# Shaping a minibinder against a Hexamita inflata EF-hand protein

The target is an EF hand domain-containing protein from Hexamita inflata, or possibly one domain of it.

Target sequence: MKFIKPDVDKCRQAFEAIDTDKSGTLDIKELITAFAKMGINLTHQEFLVYLSLVDQNGDAQMNFEEFRHFMYILQNASLKDKAKIIFLSTDSDCSGTIDKKELARLFKKLELNISEQKIGELVESAADQKDGTLSYEMFQALVKKISE

Starting minibinder: MSRSFREYLRELDEEYAEFFEDLDEEDLRLIREFYGSGGSNLEAYRRFRRRHYARFRAFLQRR

Modelled complex:
């Protein structure tokens, strides 16, 4: 599965256009207002779900990297596609794969008590990859093993 | 227009509540509290966020 990677320069232009006070972060009001002007049709529930997916510290704001991550998720999946949404939300650098660090953060957010050593073992067993990254298909296979 | 921004957001939430079949009444209450505060009620937001990740966990465990 290949995902569309957001154009960094276009994301930066959009971010700066929304962040008119140059605070370096966007709050939910700025996002809703700007997207309404752009004709992008998201509900308030959808905005809050997307915000919760990319907001790493829970302050209800997006810095530039979180905004780029939001655009990545938005371009690649409907919120109804939970398997893709979970993968895309975990892929915080928008690389199309997730690494051990990203997987560890996901398991922590899910309140799963899995050690980093065990996560490394799971990644190696789920994929014949020496770089320690998972594609979407490898991630789905790993998830099936955990849920058994 | 005479109605507040918060009233506008509240009406939109009710209109679109049916699109999120996974959201229950507590989730909708937390969404309303967050938007009703103008985005300042971080406790409501963080509780909504924790509940969302709990649903992710449940989804992954059922596959």
């Amino acid at each position: 599965m290949k995902f569309i990677k957001p154009d960094v320069d276009k994301c930066r232009q959009a971010f700066e256009a929304i962040d008119t006070d140059k605070s370096g972060t966007l709050d939910i009001k700025e996002l809703i207002t700007a997207f309404a002007k752009m004709g992008i049709n998201l509900t308030h529930q959808e905005f809050l779900v997307y915000l919760s997916l990319v907001d790493q510290n829970g302050d209800a704001q997006m810095n530039f990297e979180e905004f780029r991550h939001f655009m990545y998720i938005l371009q690649n999946a409907s919120l109804k596609d939970k398997a893709k949404i979970i993968f895309l939300s975990t892929d915080s650098d928008c690389s199309g794969t997730i690494d051990k660090k990203e997987l560890a953060r996901l398991f922590k957010k899910l309140e799963l008590n899995i050690s980093e050593q065990k996560i490394g073992e799971l990644v190696e067993s789920a994929a014949d990859q020496k770089d320690g990254t998972l594609s979407y298909e490898m991630f789905q296979a790993l998830v099936k093993k955990i849920s058994e | 227009m005479s109605r507040s921004f918060r009233e506008y957001l509240r009406e939109l939430d009710e209109e679109y509540a049916e699109f999120f079949e996974d959201l229950d009444e507590e989730d909708l209450r937390l969404i309303r509290e967050f938007y009703g505060s103008g985005g300042s009620n971080l406790e409501a937001y963080r509780r909504f966020r924790r509940r969302h990740y709990a649903r992710f966990r449940a989804f992954l465990q059922r596959r």

Every structure and every change in binding described here is computed, not measured.

## Binder helix 3

In the starting design, our first reference, binder Y53 rests on target K109 and L110. Binder R57 touches target L110 and L112, hydrogen-bonds to the L110 backbone and forms a salt bridge with E111. What does Y53I+R57Q do?

Prediction: affinity decreases. I53 keeps its partners, but Q57 retains only the hydrogen bond. Losing arginine's charge and reach is a likely cost, though the two swaps cannot be separated.

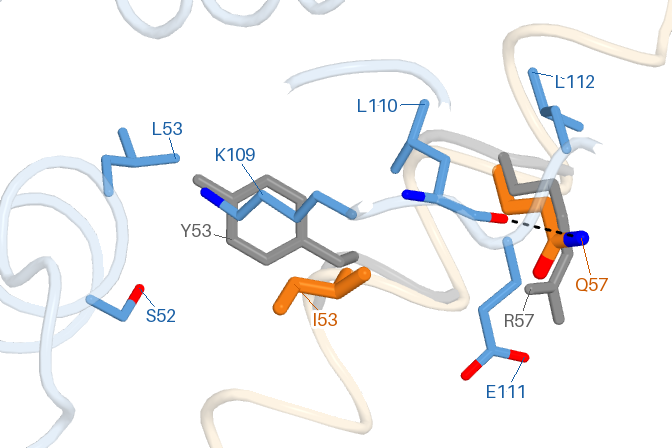
Y53I+R57Q near target K109, L110, E111 and L112, with old side chains gray, new ones orange and target residues blue. In every panel, a dashed line is a polar contact in that particular model; the discussion ignores those that don't recur across predictions.

Binder F59 lies against target K82, A83 and I86. How does Y53M+F59D fare, replacing both its ring and that of Y53?

Prediction: a loss of affinity. D59 pairs with K82 but leaves A83 and I86, and M53 lets go of K109. A salt bridge apparently cannot repay the lost nonpolar contact.

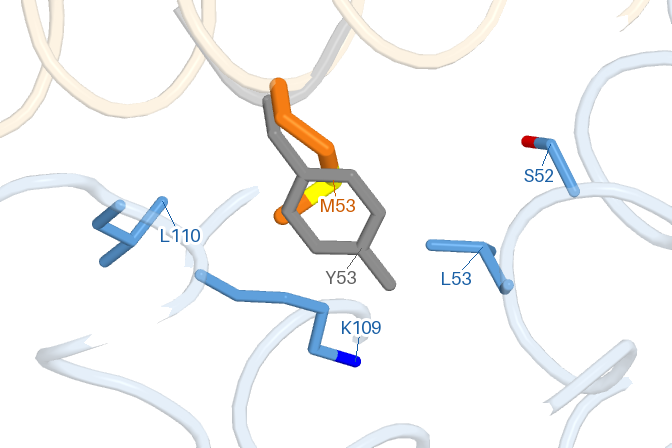
Y53M beside target S52, L53, K109 and L110.

## Binder helix 2 and its neighbours

Binder F34 sits among target I28, L48 and A60. Can the smaller ring of F34H stand in?

Prediction: affinity drops sharply, and the complex can no longer be modelled reliably. Histidine is polar, and this greasy patch probably offers its nitrogens no partner.

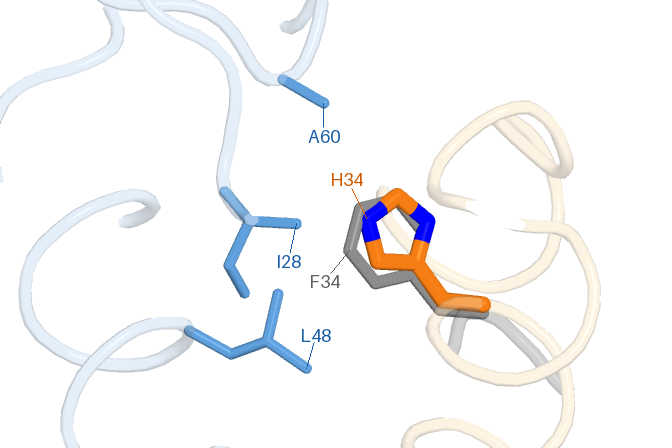
F34H with target I28, L48 and A60.

Binder F20, in the loop before helix 2, touches target Q45 and E46, while F48 in helix 3 covers target L48 and V49. What follows from F20M+F48L?

Prediction: affinity holds about level. M20 keeps Q45 and the binder's L48 keeps the target's L48, so other hydrophobic side chains seem adequate here. The reference stays.

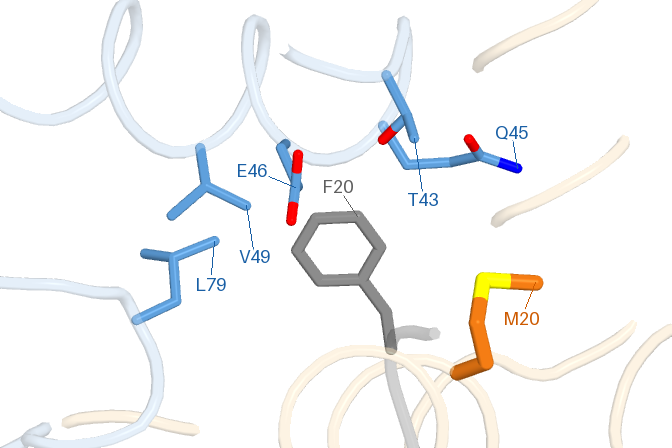
F20M near target Q45, E46, V49 and L79.

Binder I31 meets target Q45 and L48, close to the F34 patch. What about I31Y+F34K?

Prediction: a large loss, with no trustworthy placement of the binder. A charge on that nonpolar patch is a likely culprit, though the bulkier Y31 may contribute.

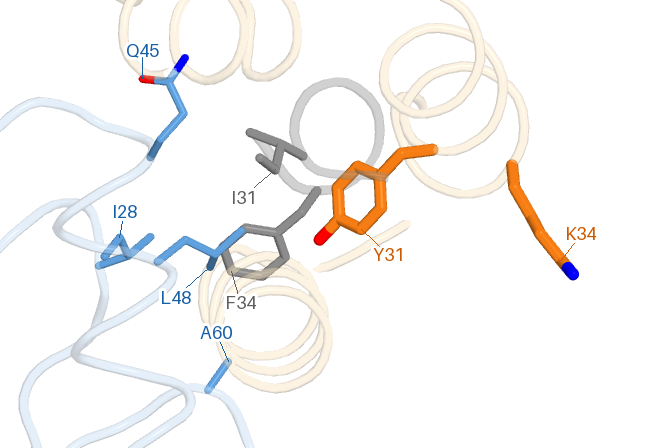
I31Y+F34K laid onto the earlier design's pose, near target I28, Q45, L48 and A60.

Binder L23 touches target Q45. Binder Y35 spans target I28, I32, H44 and L48 and hydrogen-bonds to the H44 backbone. Where does L23F+Y35L leave us?

Prediction: little change in affinity, so the reference stands. F23 still meets Q45, while L35 keeps only I28 and H44. In this setting, the tyrosine's hydrogen bond seems dispensable.

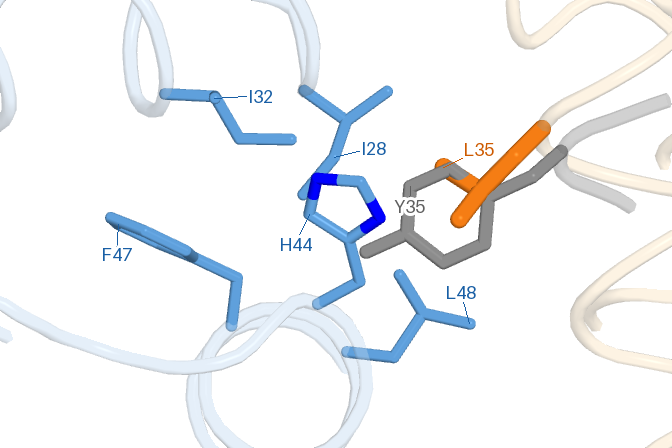
Y35L among target I28, I32, H44, F47 and L48.

Suppose we alter both F34, on target I28, L48 and A60, and R57, on target L110 to L112. What does F34M+R57A bring?

Prediction: affinity falls, and the binder's position becomes uncertain. Alanine cannot form the salt bridge, and methionine may fit less snugly than a flat ring. Either could be responsible.

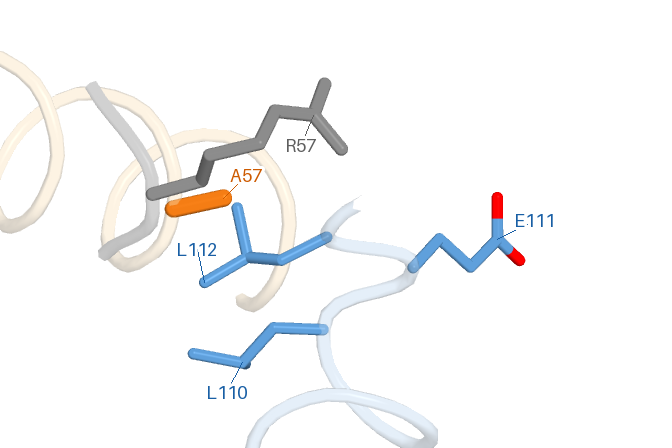
R57A beside target L110, E111 and L112.

Binder Y35 bonds to the backbone of target H44, and Y53 leans on target K109 and L110. Does Y35L+Y53F matter?

Prediction: affinity is essentially unchanged, and neither swap is kept. L35 again holds I28 and H44, and F53 preserves the tyrosine's contacts, suggesting that its hydroxyl adds little.

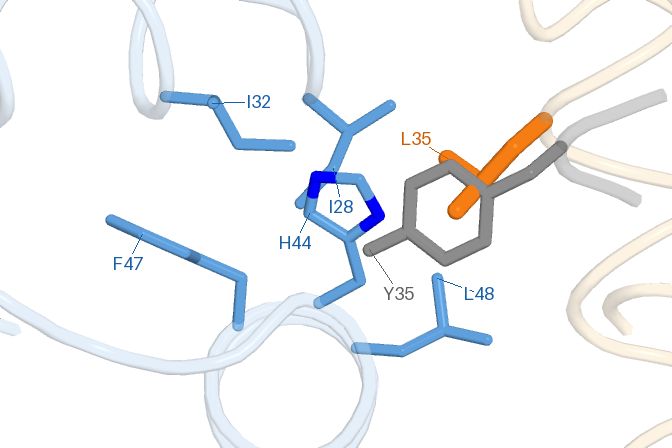
Y35L with target I28, I32, H44, F47 and L48.

## Helix 3 and the binder's tail

Binder Y45 contacts target L48, L51, S52, D55, G58 and A60, hydrogen-bonding to D55. Binder R49 lies on S52 and bonds to the D55 backbone. Can Y45N+R49N do the same work?

Prediction: a steep loss of affinity, with no dependable model of the complex. Asparagine can hydrogen-bond, but is probably too short to cover this surface.

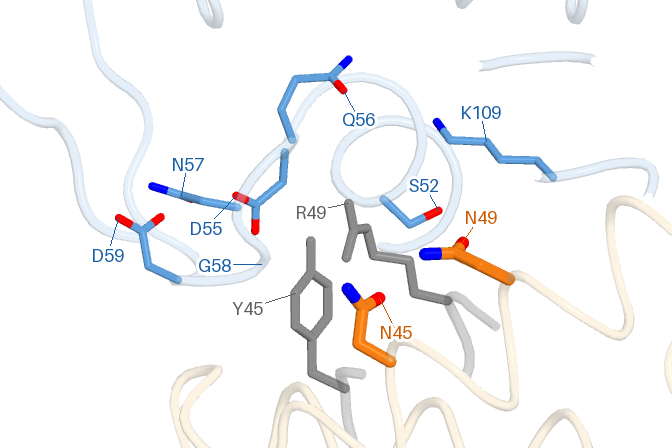
Y45N+R49N near target S52, D55 to D59 and K109.

The binder's terminal R63 only grazes target A83, Q140 and S147. What happens with R63Q?

Prediction: affinity increases, making this mutant the reference. Q63 settles against V143, and its backbone bonds to S147. Binder F56 also gains target L110, and Q61 gains L112. A shorter, neutral residue may seat the tail better, although those last contacts also appear in mutants with no predicted gain.

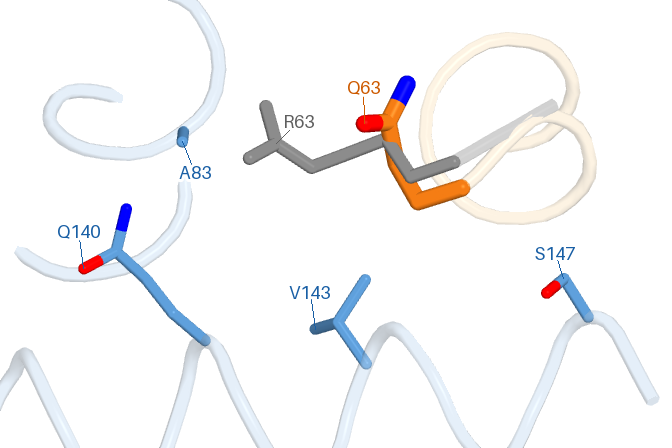
R63Q near target A83, Q140, V143 and S147.

## The binder's loop and the surrounding helices

Binder L23 now only brushes target Q45, and H52 touches target V49. What comes of L23F+H52F?

Prediction: no appreciable shift in affinity, and the reference remains. F23 engages Q45 and F52 adds target L53, but binder F56 loses L53, F20 loses E46 and Y45 loses S52. These changes may cancel.

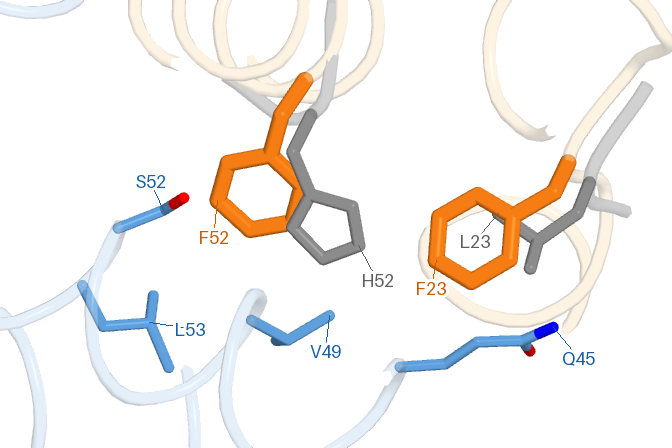
L23F+H52F with target Q45, V49, S52 and L53.

Binder F19 rests against target E46 and K80. What if its side chain goes while L23, near Q45, grows, in F19G+L23F?

Prediction: a gain in affinity, and both swaps enter the reference. G19 hardly reaches K80, but the binder shifts: F20 meets K80, E21 forms a salt bridge with K82, and F23 lies on Q45. Glycine may let the loop resettle, since earlier L23F pairings brought no predicted gain, but F19G is never tested alone.

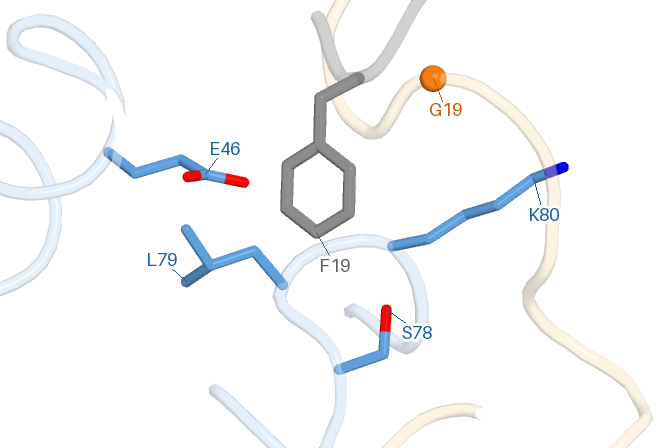
F19G near target E46, S78, L79 and K80.

Binder R6 forms a salt bridge with target E46, while G36 has no lasting contact. How does R6E+G36E turn out?

Prediction: affinity stays much the same, and the swaps are dropped. Neither glutamate holds the target. As the binder moves, Y8 finds H44 and Y16 finds Q45, while F20 and Y35 lose contacts, perhaps an even trade.

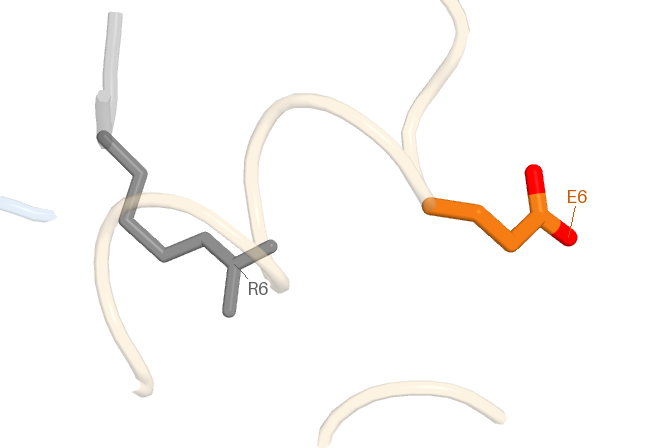
R6E, with the old binder laid onto the new pose and no target residue near enough to draw.

Binder S4 makes no stable contact, and Y35 again spans target I28, I32, H44 and L48. What should we expect of S4T+Y35L?

Prediction: affinity decreases greatly. T4 stays free, L35 keeps I28 and H44, and the binder shifts, with Y45 losing target L48. The contacts do not explain so large an effect. Y35L is tolerated earlier, so the changed reference or S4T may matter.

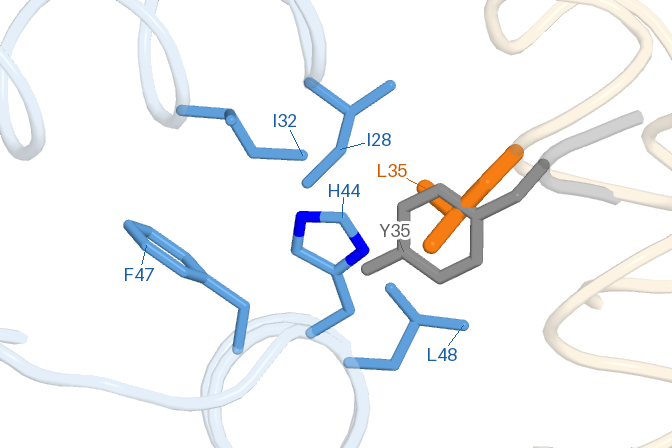
Y35L against target I28, I32, H44, F47 and L48.

## Aromatic side chains of helices 2 and 3

Binder Y53 touches target K109 and L110 and now bonds to the S52 backbone. Binder F56 contacts target L53, I85, I86 and L110. What does Y53F+F56L yield?

Prediction: affinity rises, and this mutant becomes the reference. F53 loses the hydrogen bond, and L56 keeps only I86 and L110. In binder helix 1, however, Y8 bonds to the backbone of target L74, and L12 and E15 reach S78. The smaller leucine may let the whole binder sit better, though neither swap is isolated.

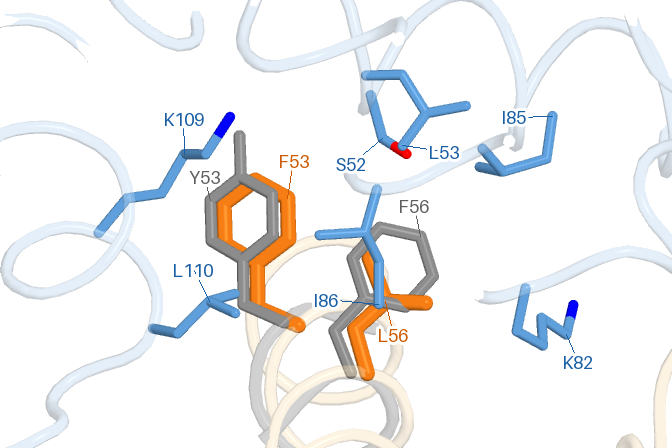
Y53F+F56L near target S52, L53, I85, I86, K109 and L110.

Binder Y35 covers target I28, H44 and L48, and F59 covers target K82, A83 and I86. And Y35E+F59Y?

Prediction: affinity declines, so the reference is retained. Y59 keeps the same neighbours, while E35 hydrogen-bonds to H44 but abandons I28 and L48. A charge beside those nonpolar residues is the likelier cost.

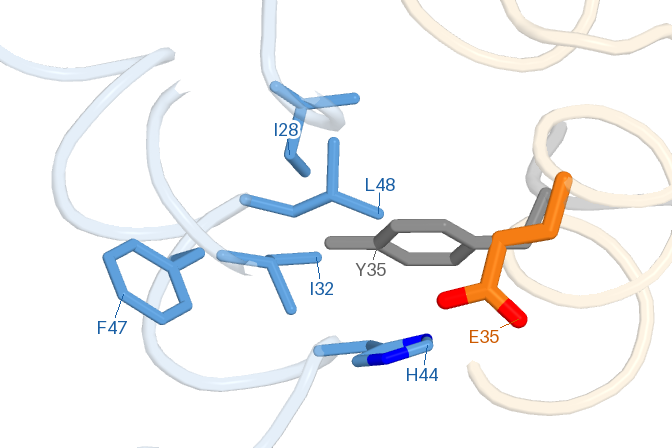
Y35E among target I28, I32, H44, F47 and L48.

## What this target wants

The best design carries F19G+L23F+Y53F+F56L+R63Q, with a large predicted gain in affinity over the start.

Final sequence: MSRSFREYLRELDEEYAEGFEDFDEEDLRLIREFYGSGGSNLEAYRRFRRRHFARLRAFLQRQ

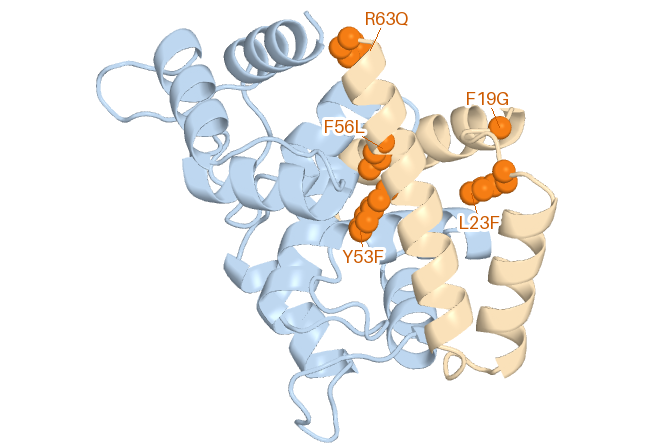
The final complex, with the target pale blue, the binder pale orange and side chains that differ from the start as orange spheres.

The predictions favor broad hydrophobic coverage around target I28, L48 and A60, supplied by binder F34, Y35 and Y45. Phenylalanine at 34 has the clearest support. Tyrosine is the safer choice at 35, and Y45 and R49 are best kept together to reach target D55.

Further along helix 3, they favor an aromatic ring at 53, leucine at 56 alongside F53, phenylalanine at 59 against target I86, and arginine at 57 opposite target E111. A neutral glutamine suits the tail near V143. In the loop, G19 with F23 goes with a pose in which binder F20 and E21 reach target K80 and K82.

The predictions argue against polar or charged residues at binder position 34, acids at 35 and 59, and shortening the side chains at 45, 49 and 57. Most of this evidence comes from paired swaps, and a swap tolerated in one reference needs checking again in the next.